Changing a nanobody residue by residue against a DUF3572 family protein

The target, a DUF3572 family protein from Paracoccaceae or one domain of it, had this sequence: MKNPGKPPVYGREAAETLGAQALEWLAGDPERLTGFLGASGLSPRELMTRASDPAILGAILDHLMTSDDLVMAFCDAMGLSYLAPQAARAVLPGGETWHWT

The starting nanobody had this sequence: QVQLQESGGGLVQAGGSLRLSCTYSGQFASFQPVGWFRQAPGKERETVATISPVIGSTQYADAVKGRFTISRDNAKDTVYLEMNSLKPEDTAVYYCASWRYGTTDEEYFNWGQGTQVTVSS

A model of the two together, with the target as the first chain:
């Protein structure tokens, strides 16, 4: 736990790109995509229509972070720090209001 | 089941232009990468252009860079290939295909039936 390295710093555009990458990664596995659709209540059409919406991209990152296995699999596939989804989420809509104990 | 259908092929003079359309259907089809491929008589099928579903990242074969443009309109469930400055060597059957991200074996792609493009000199 000590010295996990510097957390990545995300600007808004980079965070949106990470969210879009996460959506593309989820969509590569029908079970993973179905899991997000079920959790969010979105239809496939609604999700694709709103795929560039920063609030939707934030929700995708939230979904990844509900499971250690899921977020680690994504980060490993993309060569990212395990802190990257959290850092990106913080600069997308709703990220500042999700800080609670 | 994802299904794809090409249209827009035909006969055109060298230097001319065509726009191919690939209409896709099926649950989750809009979330898959799509590509255009072509096969000339006596040759192996080759990749022409690809486009990712969300980011819209594109890749092109060297032979078509600067002349062909792939684009995607998920509201119309369609991927386009705009082909400009056509040459006789572009003559081929053009196929669109989609695949699940990470799939590398073309046997598992979802293939259209193909549309003929013939470029006369």
């Amino acid at each position: 736990m000590k010295n996990p390295g510097k957390p990545p710093v995300y600007g808004r555009e980079a965070a949106e790109t990470l969210g879009a990458q996460a959506l593309e990664w989820l969509a590569g596995d029908p079970e993973r995509l179905t899991g997000f659709l079920g959790a969010s209540g979105l239809s496939p059409r609604e999700l694709m229509t709103r795929a560039s919406d920063p609030a939707i991209l934030g929700a995708i990152l939230d979904h990844l972070m509900t499971s250690d296995d899921l977020v680690m699999a994504f980060c490993d596939a993309m060569g990212l720090s395990y802190l990257a989804p959290q850092a990106a989420r913080a600069v997308l809509p709703g990220g500042e209001t999700w800080h609670w104990t | 089941q994802v299904q794809l259908q090409e249209s827009g092929g035909g006969l055109v003079q060298a230097g001319g232009s065509l726009r191919l359309s690939c209409t896709y259907s099926g649950q989750f089809a809009s979330f898959q990468p799509v590509g255009w491929f072509r096969q000339a008589p006596g040759k192996e099928r080759e990749t022409v252009a690809t486009i990712s579903p969300v980011i819209g990242s594109t890749q092109y074969a060297d032979a078509v860079k600067g002349r062909f443009t792939i684009s995607r309109d998920n509201a119309k469930d369609t991927v386009y290939l705009e082909m400009n400055s056509l040459k006789p060597e572009d003559t081929a059957v053009y196929y669109c295909a989609s695949w699940r991200y990470g799939t590398t074996d073309e046997e598992y792609f979802n293939w259209g039936q193909g549309t003929q493009v013939t470029v006369s000199s």

The site was largely helical. The nanobody's first binding loop, CDR1, lay against a hydrophobic patch that included target Leu33, Leu37, Pro44, Leu47 and Met48. CDR2 met target Ala20 and Glu24, CDR3 reached target Gly28 and Pro30, and the framework touched target Arg45. Numbering runs sequentially along each chain, without an antibody scheme.

All structures and binding changes described here were computed, not observed in experiments. Every replacement was in the nanobody, and each mutant was compared with the parent sequence, meaning the best design up to that point.

In silico, p.Phe28Arg/p.Tyr101Gln lowered affinity for the target, and the mutant was discarded. In CDR1, Phe28 had rested on target Leu33, Leu37 and Pro44, while Tyr101 in CDR3 had only grazed target Glu24 and Gly28. The mutant could not be placed reliably on the target. A charge in a hydrophobic patch was a plausible cause, although the two replacements were not separated.

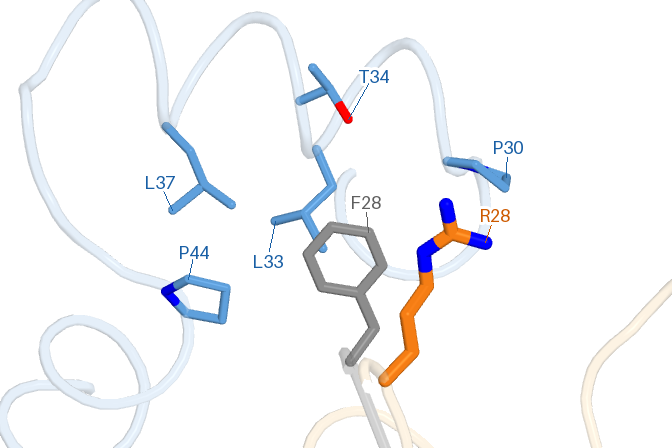
The p.Phe28Arg replacement near target Leu33, Leu37 and Pro44, with the old side chain gray, the new one orange and target residues blue. Each close-up shows one of several predicted models, with close polar atoms joined by dashes; the discussion ignores those that don't recur across predictions.

The predicted affinity of p.Ser30Gly/p.Ile55Thr was about the same as that of the parent sequence, which was retained. Glycine kept little of Ser30's contact with target Met48. In CDR2, threonine preserved the backbone hydrogen bond to target Glu24, but packed only on Ala20, where isoleucine had also covered Gln21 and Glu24. Nanobody Ser52 lost its hydrogen bond to Glu24. These losses did not explain the unchanged outcome.

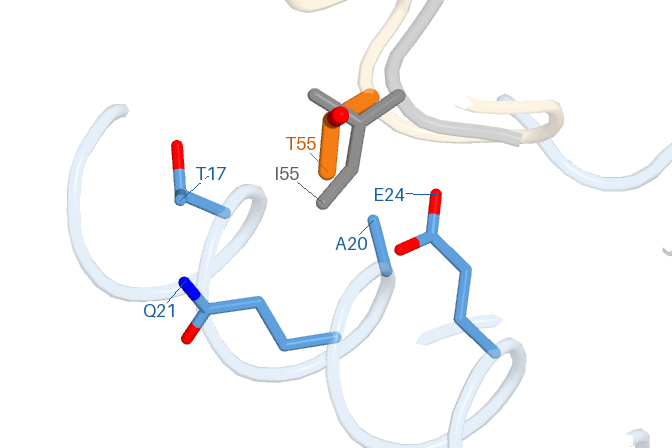
The p.Ile55Thr replacement beside target Ala20, Gln21 and Glu24.

According to the prediction, p.Ser52Thr/p.Ile55Leu bound far better, and it became the parent sequence. Threonine kept the hydrogen bond from position 52 to target Glu24. Leucine kept isoleucine's contacts and added target Thr17. Because leucine branches farther from the backbone, it may have fitted farther along the helix, though this mutant alone could not apportion the gain.

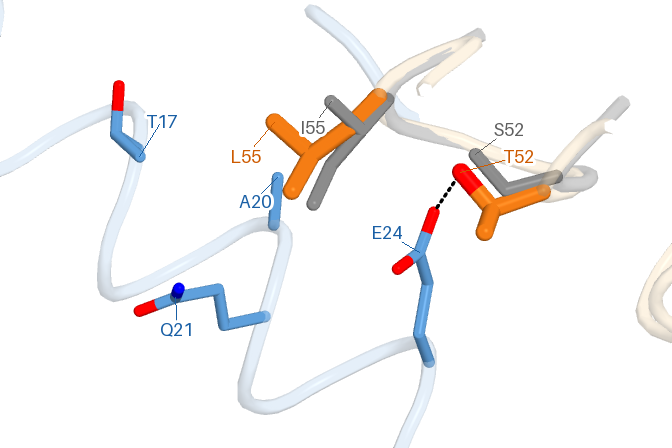
The p.Ser52Thr/p.Ile55Leu replacements with target Thr17, Ala20, Gln21 and Glu24.

With p.Phe28Ser/p.Arg100Phe, the modelled complex seemed much more loosely bound, and the pair was dropped. In the parent sequence, Phe28 covered target Pro30, Leu33, Leu37 and Pro44, and Arg100 in CDR3 lay on Pro30. No dependable binding arrangement emerged for the mutant. Small, polar serine probably could not cover the same hydrophobic surface, but the effect of Phe100 remained unknown.

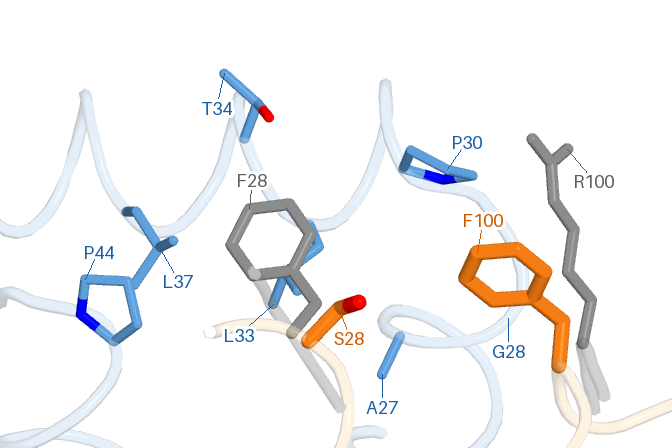
The p.Phe28Ser/p.Arg100Phe replacements near target Pro30, Leu33, Leu37 and Pro44.

Given p.Phe31Trp/p.Gly56Phe, predicted binding fell, so the parent sequence stood. In CDR1, tryptophan kept phenylalanine's packing on target Leu23, Ala27, Leu33, Leu47 and Met48, and traded packing on Pro44 for a hydrogen bond to its backbone. Position 56 in CDR2 skimmed target Glu24 with either residue. Framework Asn74 and Asp77 gained polar contacts with target Arg45, but nanobody Phe28, Leu55 and Tyr101 lost target Leu37, Thr17 and Met78, respectively. The added bulk may have shifted the nanobody at the expense of its packing.

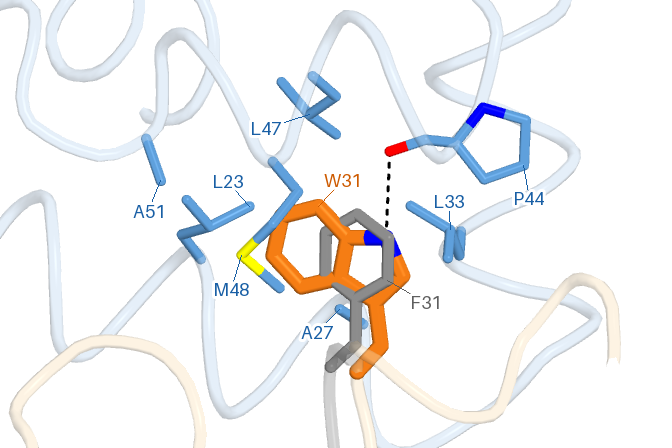
The p.Phe31Trp replacement among target Leu23, Ala27, Leu33, Pro44, Leu47 and Met48.

In silico, p.Arg100Lys/p.Tyr101Pro lowered affinity sharply and was rejected. Lysine only brushed target Gly28 and Pro30, whereas arginine had packed on Pro30. Tyr101 had been lying against target Glu24, Trp25 and Met78; proline met Glu24, Ala27 and Gly28 instead. Nanobody Leu55 also lost target Gln21. Giving up the large hydrophobic partners Trp25 and Met78 may have contributed.

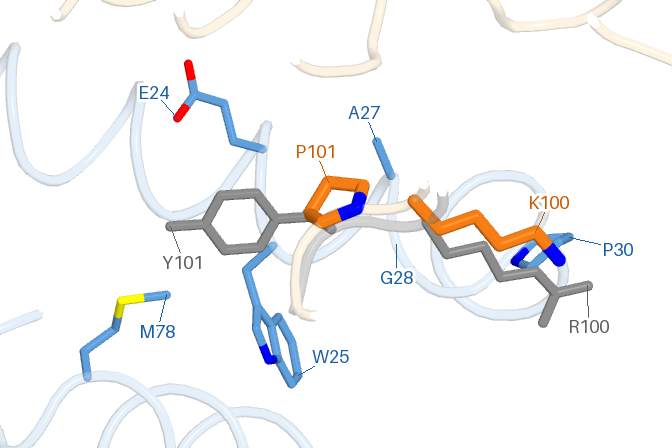
The p.Arg100Lys/p.Tyr101Pro replacements with target Glu24, Trp25, Gly28, Pro30 and Met78.

The computed affinity of p.Thr52Ser/p.Val54Ile was lower than that of the parent sequence, which stayed in place. Serine still hydrogen-bonded to target Glu24. Isoleucine retained valine's packing on target Ala20, Leu23 and Glu24 and its backbone bond to Glu24, adding Met48 and Ala51. However, nanobody Leu55 lost target Thr17, and Tyr101 lost Trp25 and Met78. A local gain in packing had apparently cost more elsewhere.

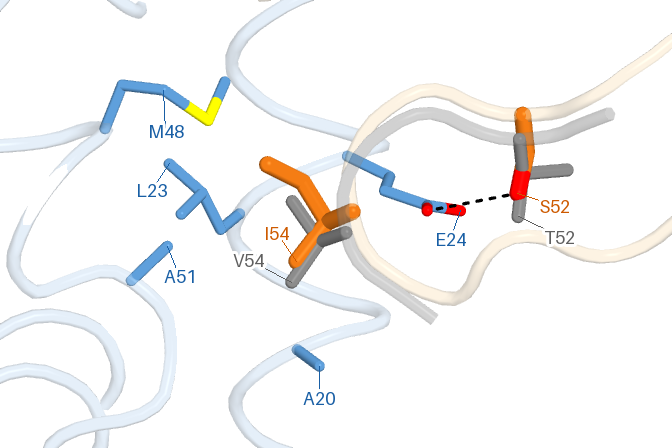
The p.Thr52Ser/p.Val54Ile replacements near target Ala20, Leu23, Glu24, Met48 and Ala51.

According to the prediction, p.Arg100Tyr bound better, and it was carried forward. Arginine had packed on target Pro30, and tyrosine covered both Pro30 and Gly28. As the only replacement, it could be credited with the gain. A flat aromatic ring probably suited the proline ring and the backbone left exposed by glycine.

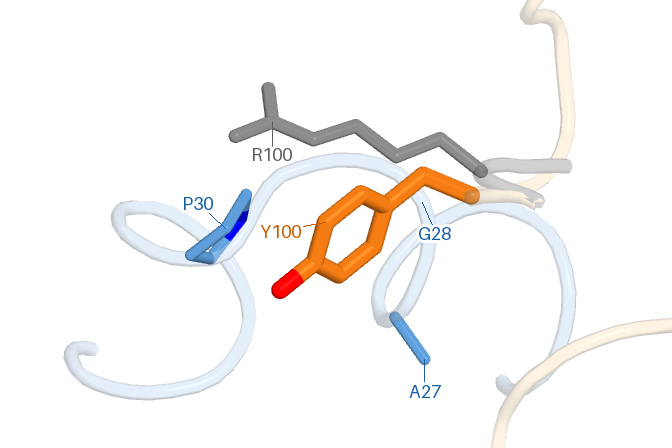
The p.Arg100Tyr replacement beside target Gly28 and Pro30.

With p.Pro53Asp, the computed complex seemed far more loosely bound, and proline was kept. This CDR2 residue had packed on target Glu24, and with aspartate the nanobody's position became uncertain. Two neighbouring carboxylates would be expected to repel, and losing proline's rigidity may also have loosened the loop that held Glu24.

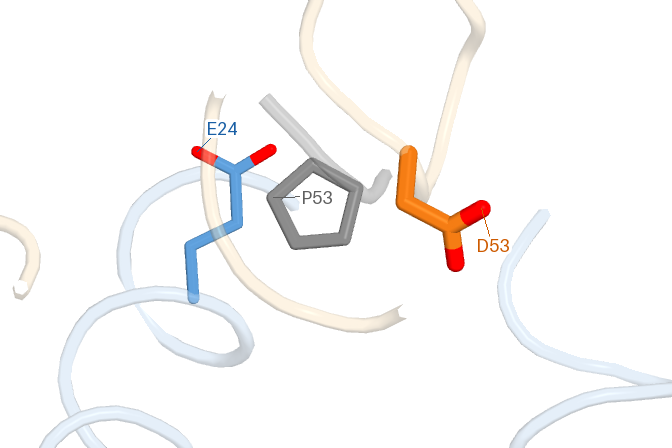
The p.Pro53Asp replacement next to target Glu24.

Given p.Ser30Glu/p.Gly56Val, predicted binding rose, and both replacements entered the parent sequence. Ser30 had by then been making only slight contact with target Met48, whereas glutamate packed against it, presumably through its methylene groups. Valine, like glycine, scarcely reached target Glu24. The visible change was at position 30, but an indirect contribution from Val56 could not be excluded.

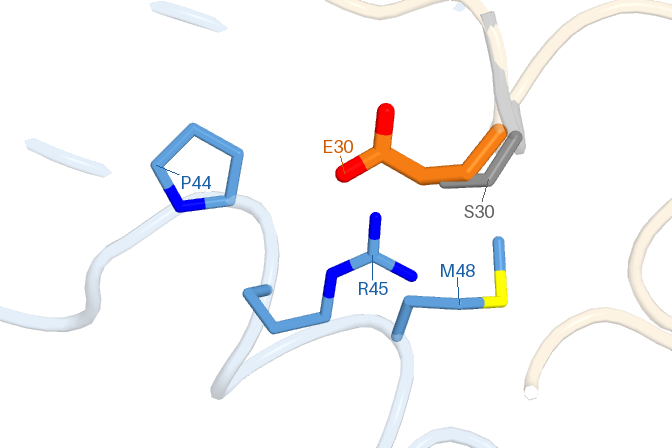
The p.Ser30Glu replacement near target Pro44, Arg45 and Met48.

In silico, p.Glu30Pro/p.Tyr108Arg greatly reduced affinity and was set aside. Proline still packed on target Met48, and position 108 in CDR3 made no lasting target contact before or after. Nanobody Phe28 lost target Pro44. Proline may have distorted CDR1, but that one lost contact hardly explained so large a drop.

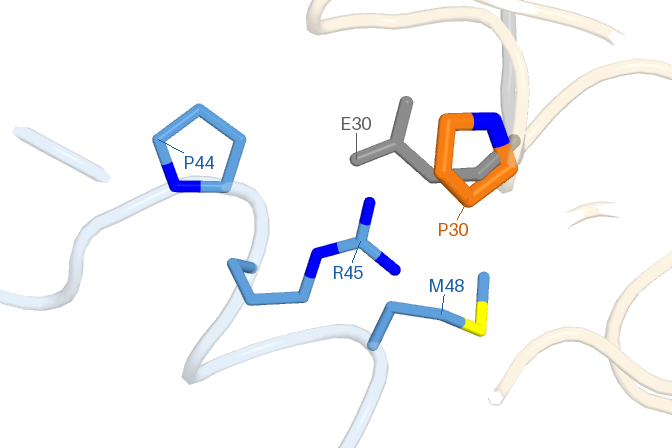
The p.Glu30Pro replacement near target Pro44, Arg45 and Met48.

The predicted affinity of p.Phe28Trp/p.Pro53Asp was far below that of the parent sequence, so neither replacement was adopted. Phe28 had covered target Pro30, Leu33, Leu37 and Pro44, and Pro53 had met Glu24, but the mutant gave no trustworthy complex. Since Asp53 had done the same alone, this showed only that tryptophan did not rescue it.

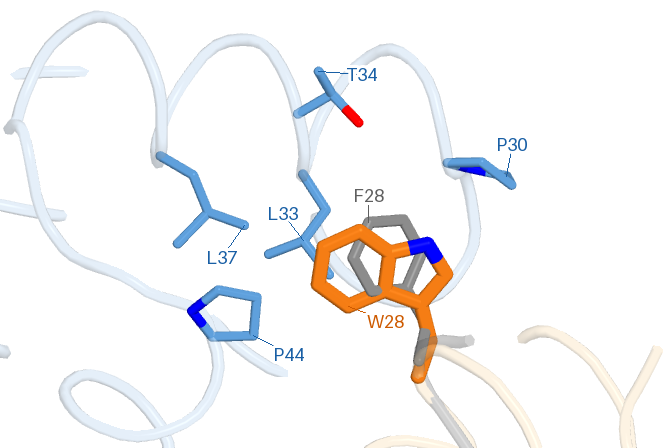
The p.Phe28Trp replacement with target Pro30, Leu33, Leu37 and Pro44.

According to the prediction, p.Phe31Tyr/p.Pro53His bound much worse, and it too was discarded. Phe31 had sat among target Ala27, Leu33, Pro44, Leu47 and Met48, with Pro53 against Glu24. The mutant's placement was unresolved. Burying a hydroxyl in a hydrophobic pocket, removing the loop's proline, or both could have been responsible.

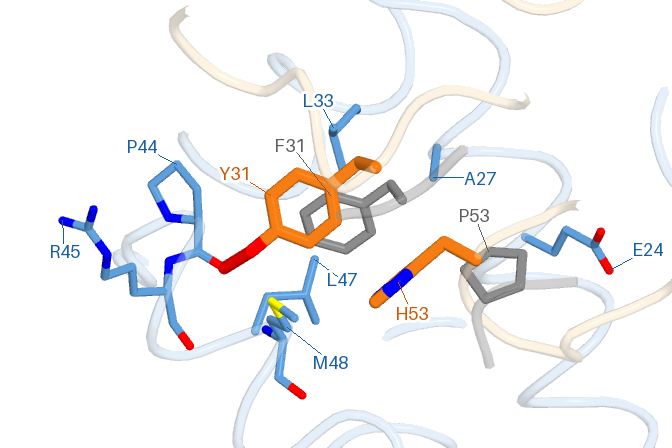
The p.Phe31Tyr/p.Pro53His replacements with target Glu24, Ala27, Leu33, Pro44, Leu47 and Met48.

With p.Tyr101Trp, the modelled complex seemed much less tightly bound, and tyrosine stayed. Tryptophan retained target Trp25 and Met78 and reached Ala77, but gave up tyrosine's contact with Glu24. This single replacement suggested that the position needed tyrosine's particular shape or hydroxyl, and that aromatic character alone was insufficient.

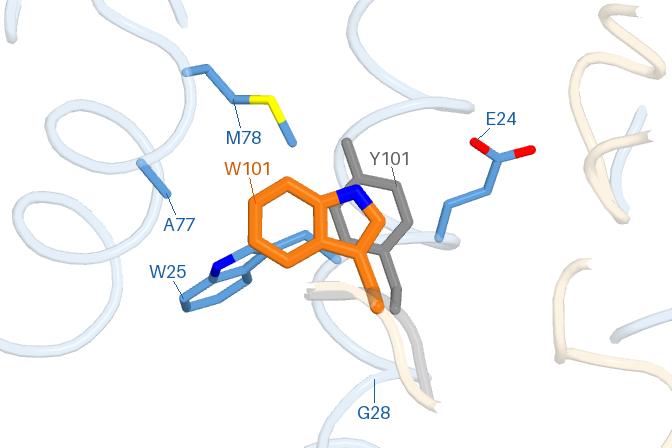
The p.Tyr101Trp replacement near target Glu24, Trp25, Ala77 and Met78.

Given p.Glu30Tyr/p.Tyr100Thr, predicted binding dropped steeply, leaving the parent sequence unchanged. Tyr30 kept glutamate's contact with target Met48 and added Arg45. Thr100 lost target Pro30 and merely grazed Gly28, both of which tyrosine had covered. This was consistent with a ring being useful at position 100, although Tyr30 may have shared the blame.

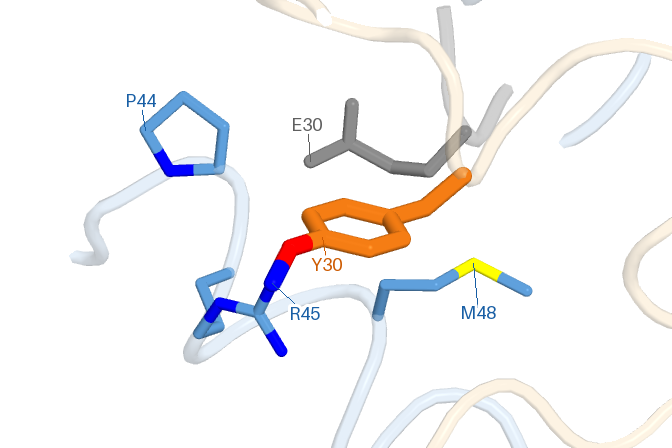
The p.Glu30Tyr replacement beside target Arg45 and Met48.

In silico, p.Pro53Val/p.Tyr101Leu lowered affinity considerably and was not kept. Pro53 had contacted target Glu24, and Tyr101 had spanned Glu24, Trp25 and Met78. The mutant could not be positioned with confidence. As valine is uncharged, repulsion could not account for every loss involving position 53, leaving loop shape a possible common cause, though Leu101 might have sufficed here.

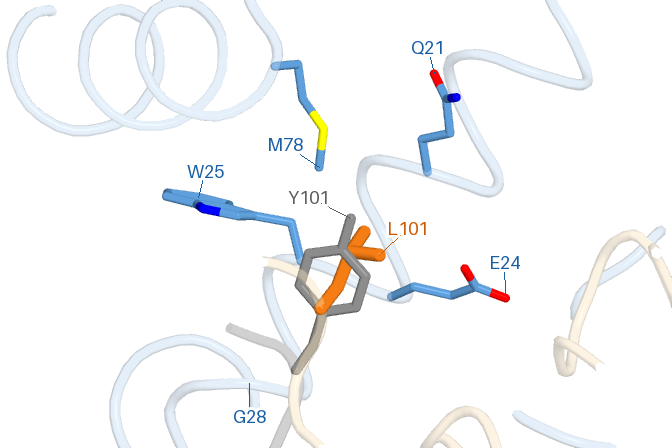
The p.Tyr101Leu replacement near target Glu24, Trp25 and Met78.

The best design overall carried p.Ser30Glu/p.Ser52Thr/p.Ile55Leu/p.Gly56Val/p.Arg100Tyr. It was predicted to bind far better than the starting nanobody, with a confidently modelled interface, and had this sequence: QVQLQESGGGLVQAGGSLRLSCTYSGQFAEFQPVGWFRQAPGKERETVATITPVLVSTQYADAVKGRFTISRDNAKDTVYLEMNSLKPEDTAVYYCASWYYGTTDEEYFNWGQGTQVTVSS

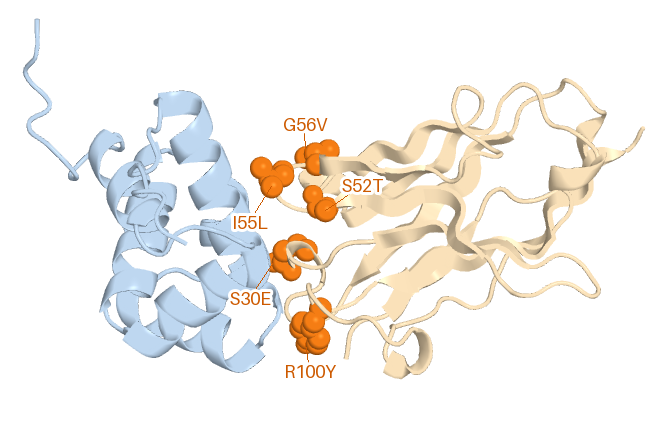
The whole final complex, with the target pale blue, the nanobody pale orange and side chains that differ from the start as orange spheres.

The predictions favored keeping nanobody Phe28 and Phe31 on the hydrophobic patch around target Leu33 and Pro44, although neither was changed alone. In CDR2, they favored a close fit around target Glu24: a hydrogen bond from Thr52, a rigid Pro53, and backbone bonds from Val54 and Leu55, whose aliphatic side chains lined the helix. In CDR3, they favored Tyr100 over target Gly28 and Pro30, and Tyr101 against target Glu24, Trp25 and Met78. At the edges, Glu30, introduced together with Val56, packed on target Met48, and framework Asp77 formed a salt bridge with target Arg45.

The clearest replacements to avoid in the predictions were aspartate at position 53 and tryptophan at 101. Paired replacements also argued, less firmly, against polar residues at 28 and 31, proline at 30, and extra bulk at 31 or 54, where new contacts came with losses elsewhere in the interface.